# Designing a minibinder for a strand edge on a flavin reductase domain protein

The site on this gammaproteobacterial flavin reductase domain protein poses a problem of mixed chemistry. An exposed β-strand offers backbone groups and polar side chains that need hydrogen-bond partners once water is displaced. Among them lie methionine, valine and tyrosine, while a helical histidine and charged residues line the margins. A binder has to cover the greasy surface without stranding the polar groups.

Target sequence: MTQSTEAAVTMFEGMRRLVSGVCVVTAVDEQGERYAMTATSVTSVSGEPPSLLVCVNQQARLHSAVSHTDFFCINVLAPQHEQVSINCASPEMASSRFTEGAWMNHSDSGVPYLSDAQSVFFCRKSQSMVYGTHTIFVGEVEQTLVAPGEPRALAYINGAYRHL

Starting binder, 63 residues: MKTAEEVLEELKKNAIFRKIMSELLGKPESEIDWDEQAAKQKEHVEDLLANGFDFVDGRWVKR

Predicted complex (target, then binder):
């Protein structure tokens, strides 16, 4: 209906005003294929157990990988990762997605992660639930890596990256 | 191994599911139709069960 379309358009305009930290969600499927997707929907759920969530569009290639395996990583990006974020946000960049960045494989799970991220959360999927076009994946954090030094963030606001 | 219907019944009582849906819907838990919210999860639950997951103590566990 027209009212629903207007509400959606207004919401997206409002979201341009929200500053968000940029992350890349990573996973590996049972065939060893690696997936990465830029996300600004990462949020903590609980400290006990330590847990966070991410919202993933059901049409994203990453969606099937996270749905059907035990593990995923959340890579909190630093300013030097702007190109990594661009590569992981675009479907047409899929074949070159892992050519940029200091990617490593987590020894316990095989999941790729950025070794120089501001932080990396190694998550075991615990719950998932569907809402609209997205699935919310809840992950219990089993390991965290944190970069030394002062935090520096890659942010996104009004369609543009900012370095904090 | 649980059936989809058993998982959906557990979800209606699950504290994490209820917390997240309450926040997303902007309603207190007492105002939410949990039968409706659980039913919306059916295909997702069936997919996970078909892919070797079981729902144990509120968590999806691959067997």

The binder meets the target mainly through its second and third helices and two short strands. All structures and effects described here come from computation, with no experimental measurement. Each variant is made from the current lead, the best design up to that point, and residues belong to the binder unless marked as the target's.

## L24->V and L25->I

Applied to the starting binder, L24->V and L25->I together are predicted to benefit binding. Both positions lie in helix 2 and stay against target Y131. The shorter valine gives up target I136, but I20 now reaches that residue and M21 settles against target M129. The gain may come from this repacking, though neither swap can be credited alone. The pair is carried forward.

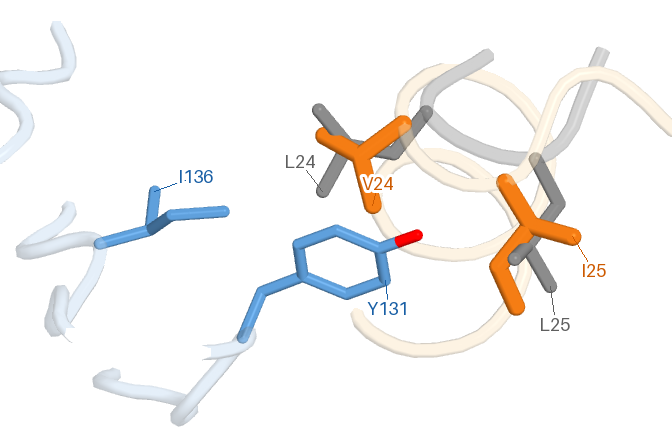
L24->V and L25->I beside target Y131 and I136, with old side chains gray, new ones orange and target residues blue. In every panel, a dashed line is a polar contact in that particular model; a bond that most other predictions lack is treated as absent in the text.

## H44->F

With H44->F, predicted affinity drops sharply. In the current lead, H44 on helix 3 hydrogen-bonds to target S128 and rests against target S128 and V130. Phenylalanine keeps a ring but has no nitrogen for that bond, a plausible source of the loss. The variant cannot be placed reliably on the target, so its contacts are unknown.

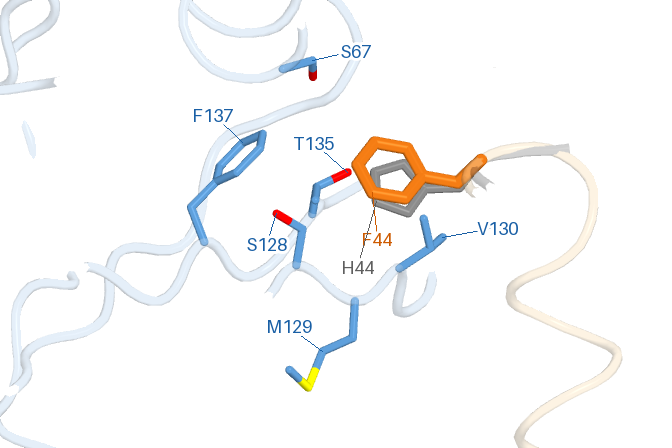
H44->F among target S128, M129, V130 and T135.

## I16->H and H44->D

Versus the current lead, the variant with I16->H and H44->D is predicted to be a far weaker binder. I16 on helix 2 normally leans on target Q127, and histidine makes that position more polar. Aspartate puts a short, charged group where the H44 ring covers target S128 and V130. No dependable binding geometry emerges, and either swap could be responsible.

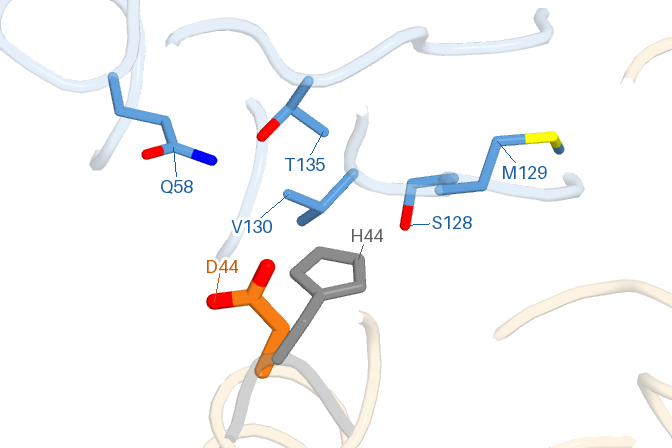
H44->D near target S128, M129 and V130, with the variant laid onto the earlier design's pose.

## H44->R and W60->H

Introduced into the current lead, H44->R and W60->H are expected to impair binding severely. Arginine keeps the hydrogen bond to target S128, still covers target V130 and extends to target T135. In strand 2, H60 preserves the backbone pairing with target S126 and the contact with target Q127. K62 loses its hydrogen bond to the backbone of target H68, but otherwise the contacts do little to explain so large a drop.

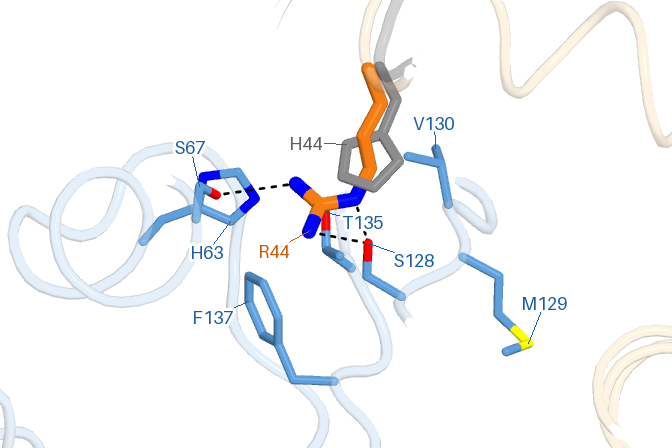
H44->R with target S67, S128, V130 and T135.

## I16->N and N51->S

For the variant with I16->N and N51->S, modelled affinity falls steeply. N16 only grazes target Q127, where isoleucine sits snugly. On helix 3, S51 stays against target H68 and adds a hydrogen bond to it. Lost nonpolar contact at position 16 is a reasonable suspect, although the swaps are not tested separately.

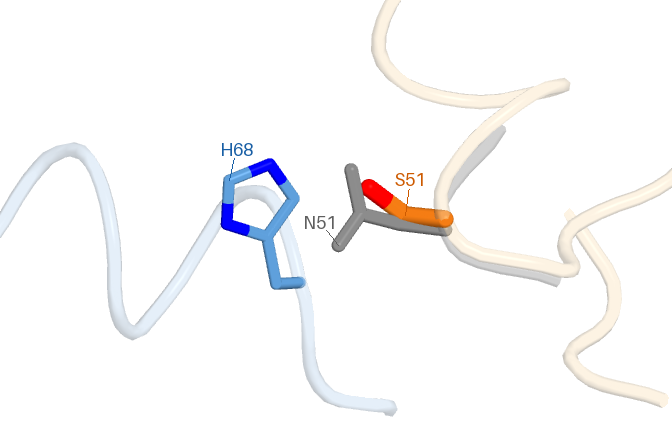
N51->S next to target H68.

## N51->H and R63->Q

Applied together, N51->H and R63->Q are predicted to improve binding. H51 lies against target H68, as asparagine does, and its ring may offer a broader surface to the target's imidazole. The terminal residue 63 makes no lasting contact in either form. That points toward position 51 without proving it, and both swaps join the current lead.

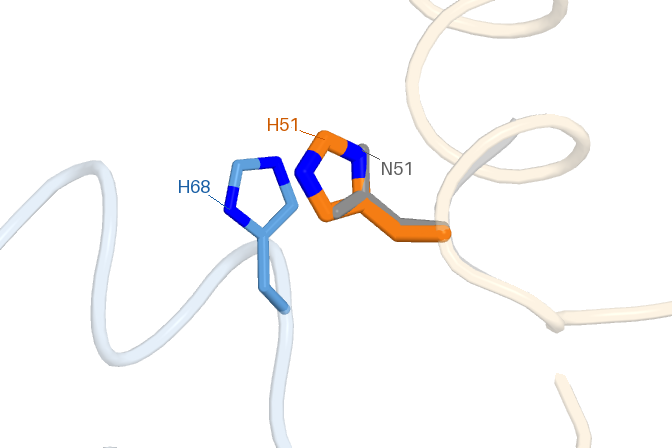
N51->H alongside target H68.

## F53->L

With F53->L, affinity is expected to stay about the same. F53 on strand 1 spans target H68, T69 and K125, whereas leucine reaches only target H68. Meanwhile K62 gains a backbone hydrogen bond to target D70, which may offset the smaller footprint. The current lead keeps phenylalanine.

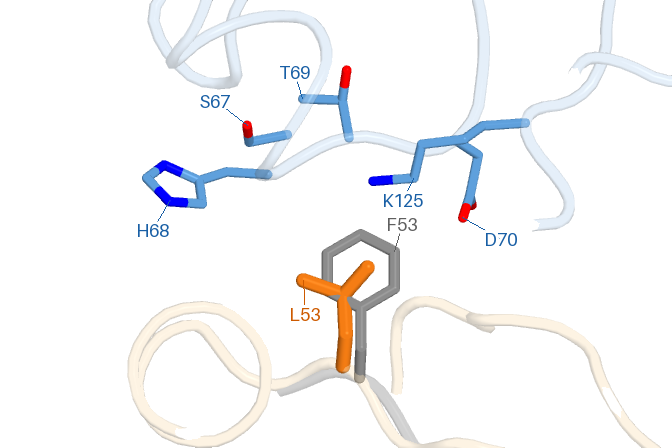
F53->L with target H68, T69, D70 and K125.

## H44->I and H51->Y

Compared with the current lead, the variant with H44->I and H51->Y is predicted to be the weaker binder. Isoleucine still touches target V130 but loses both the hydrogen bond and the packing at target S128. Tyrosine remains against target H68, while F53 slips away from target K125. The result fits a need for a polar ring at position 44, though the bulkier tyrosine may contribute.

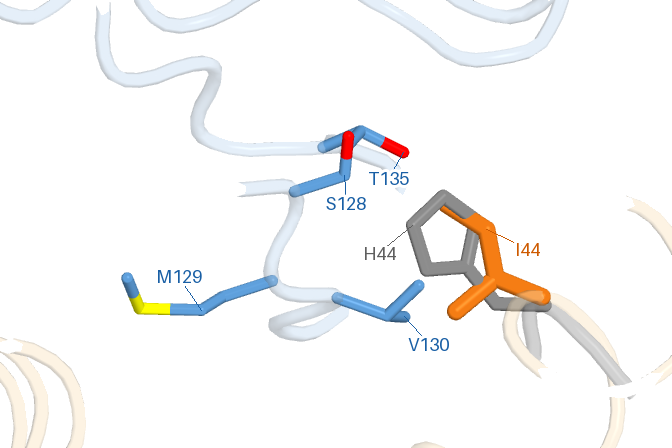
H44->I near target S128, M129 and V130.

## D47->N

Swapped into the current lead, D47->N weakens computed binding. D47 on helix 3 both hydrogen-bonds to target H68 and nestles against it, and asparagine keeps only the hydrogen bond. Because the side chains are nearly the same size, the result suggests that a negative carboxylate suits this histidine better than a neutral amide does.

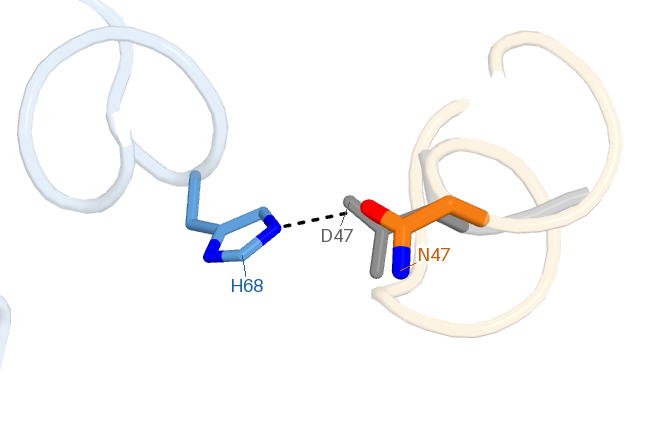
D47->N beside target H68.

## Q41->I

For the Q41->I variant, predicted affinity falls a long way. From helix 3, Q41 lies across target M129 and V130 and hydrogen-bonds to the latter's backbone. Isoleucine might seem suited to such greasy neighbours, but its side chain cannot satisfy a backbone polar group. That explanation is an inference, since the variant's placement is too uncertain to show contacts.

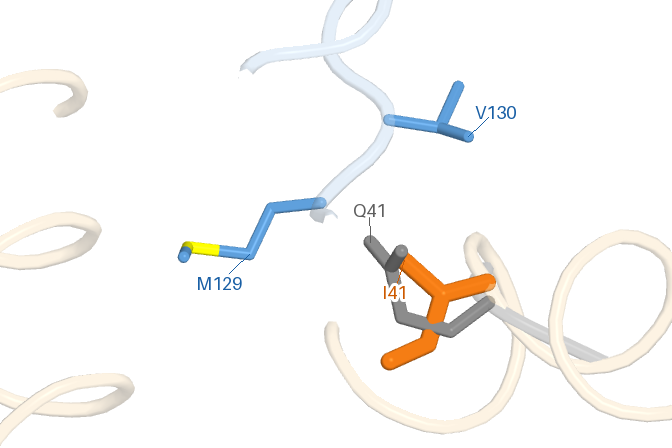
Q41->I with target M129 and V130.

## L48->A and R59->M

In this binder, L48->A with R59->M is predicted to be detrimental to binding. L48 on helix 3 lightly brushes target S67, K125 and S128, and alanine holds no steady contact. On strand 2, methionine still lies against target S126 and E140 but cannot form arginine's salt bridge to the glutamate. The missing charge pair is a likely cost, and a new hydrogen bond from W60 to target S128 does not rescue the variant.

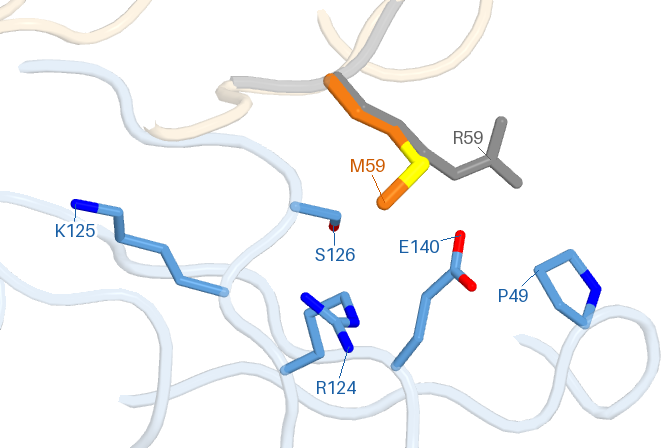
R59->M among target P49, K125, S126 and E140.

## K19->I and W60->D

With K19->I and W60->D, affinity is expected to decrease greatly. In helix 2, isoleucine drops the hydrogen bond from K19 to the backbone of target V45. D60 keeps the pairing with target S126 and the contact with target Q127, and adds hydrogen bonding to target S128, while R59 loses its packing against target E140. The new bonds may not repay the cost of removing a large ring and stripping water from a carboxylate, but the swap at position 19 clouds that reading.

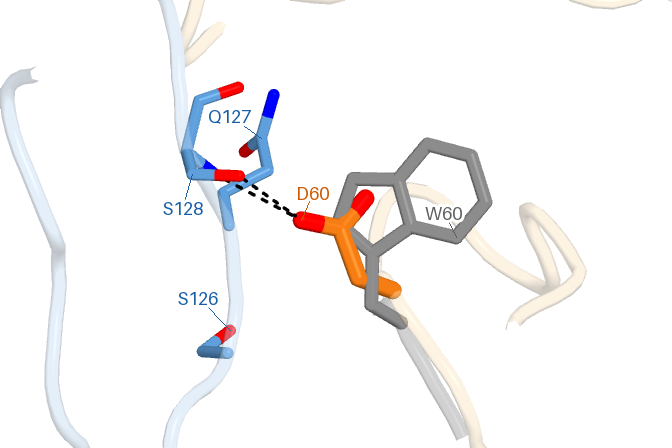
W60->D along target S126, Q127 and S128.

## D47->E and F55->I

Against the current lead, the variant with D47->E and F55->I is modelled as the weaker binder. Glutamate keeps the charge and the hydrogen bond to target H68 but no longer sits closely against it. In strand 1, I55 scarcely reaches target Q127, which phenylalanine covers, and N14 loses its hydrogen bond to that glutamine. New contacts from I16 to target V138 and from K62 to target D70 apparently fail to compensate.

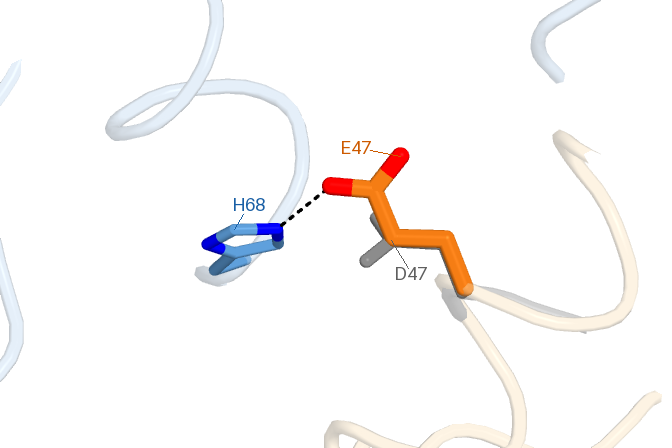
D47->E next to target H68.

## I16->L

Placed in the current lead, I16->L boosts predicted binding. Leucine rests on target Q127 just as isoleucine does, while K19 loses its bond to the backbone of target V45 and M21 leaves target Y131. These contacts do not explain the gain. Leucine generally suits a helix better than β-branched isoleucine, which may help here. The swap is carried forward.

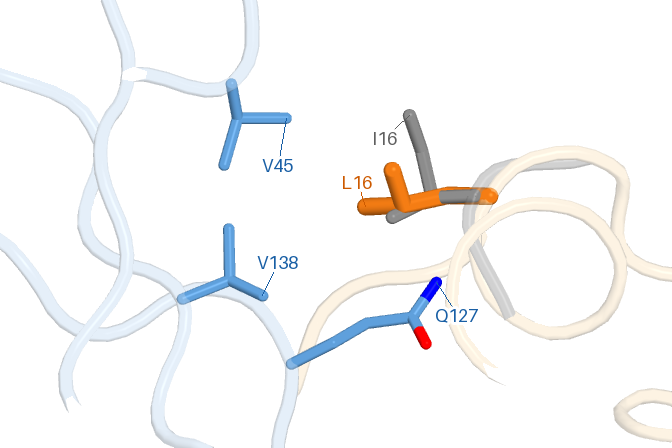
I16->L with target V45, Q127 and V138.

## M21->I and F53->T

For the variant with M21->I and F53->T, computed affinity falls sharply. I21 on helix 2 stays against target M129, but neighbouring I20 loses target I136. Threonine merely skims target S67 and H68, giving up the broad coverage of F53. R59 shifts its packing from target E140 to target S126, and K62 trades its bond to target H68 for one to target D70. Since leucine is tolerated at position 53, threonine may be too small or polar, though M21->I could share the blame.

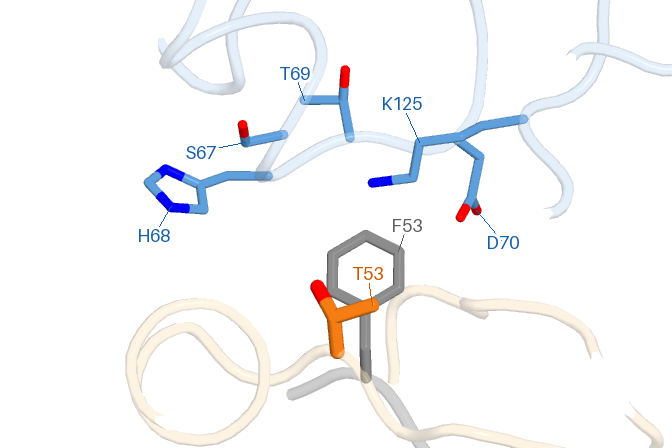
F53->T among target S67, H68, T69 and K125.

## D47->P and H51->E

Applied to the current lead, D47->P and H51->E are predicted to be highly detrimental to binding. Both replace residues that meet target H68. Proline removes the hydrogen-bonding carboxylate and probably distorts helix 3, while glutamate exchanges a ring for a flexible, charged chain. The modelled complex is too uncertain to say which matters more.

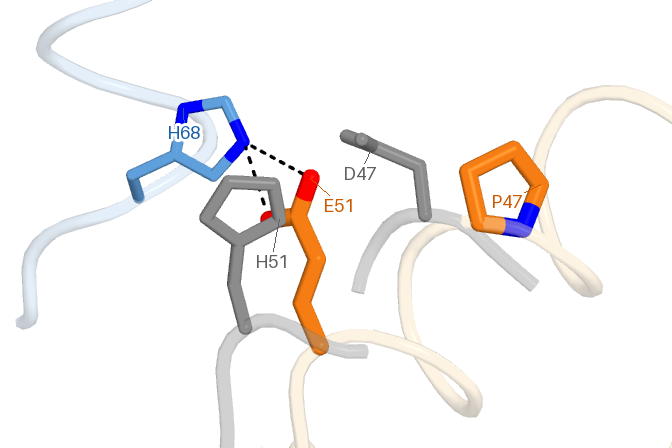
D47->P and H51->E near target H68.

## R59->L

With R59->L, affinity is predicted to decrease. Leucine touches target S126 but gives up both the packing and the salt bridge with target E140. This single swap agrees with the earlier methionine variant and suggests that nonpolar bulk cannot stand in for the positive charge.

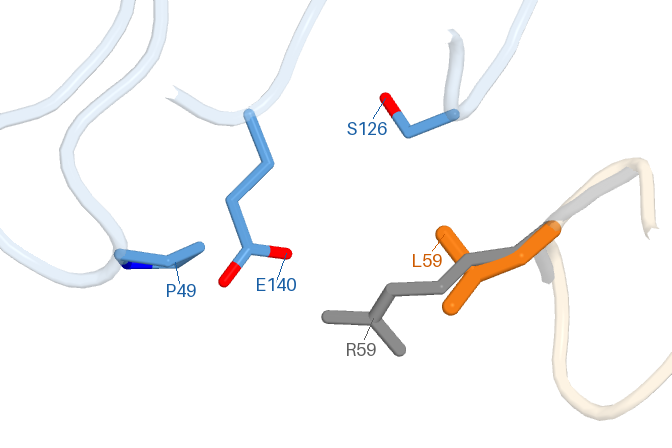
R59->L with target P49, S126 and E140.

## F17->Y

Versus the current lead, the F17->Y variant is predicted to bind about equally well. Either ring lies against target M129 from helix 2, and the added hydroxyl finds no evident partner on the target. Phenylalanine stays.

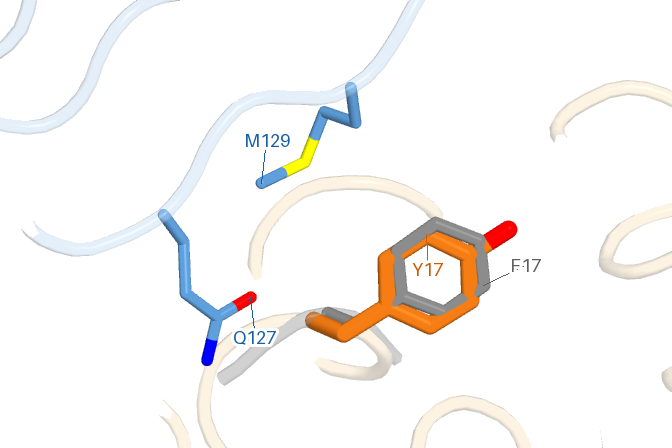
F17->Y beside target Q127 and M129.

## The design with L24->V, L25->I, N51->H, R63->Q and I16->L

The best design overall carries these five swaps. It is predicted to bind far better than the starting binder, and its interface is modelled with confidence.

Final sequence: MKTAEEVLEELKKNALFRKIMSEVIGKPESEIDWDEQAAKQKEHVEDLLAHGFDFVDGRWVKQ

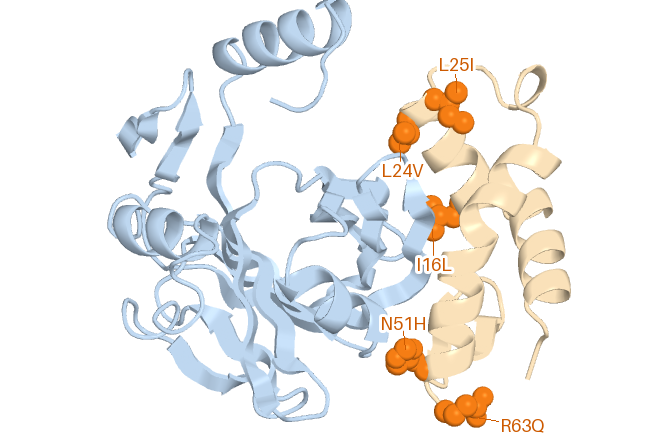
The whole final complex, with the target pale blue, the binder pale orange and side chains that differ from the start as orange spheres.

## What this target wants from a binder

Along the target's exposed strand, the predictions favor side chains that both cover the surface and hydrogen-bond to it. Glutamine at 41 serves target M129 and V130, and histidine at 44 serves target S128 and V130. A single nonpolar swap at either position is very costly, and every variant lacking H44 fares worse. W60 pairs its backbone with target S126 and is best retained, although it is only ever replaced alongside another swap.

Around target H68, the favored arrangement is aspartate at 47, histidine at 51 and a sizeable hydrophobic residue at 53, either phenylalanine or leucine. At the margins, arginine at 59 pairs with target E140, and K62, which is never varied, pairs with target E30. Helix 2 does best with a nonpolar face: leucine at 16 joins F55 on target Q127, either phenylalanine or tyrosine at 17 joins I20 and M21 on target M129, and valine at 24 with isoleucine at 25 suits the end near target Y131.

The predictions argue against neutralizing positions 47 or 59. Less directly, because the evidence comes from paired swaps, they also disfavor polar residues at 16, a small polar residue at 53 and proline in helix 3. An added hydrogen bond is a poor guide on its own, since several variants gain one and are still predicted to bind more weakly.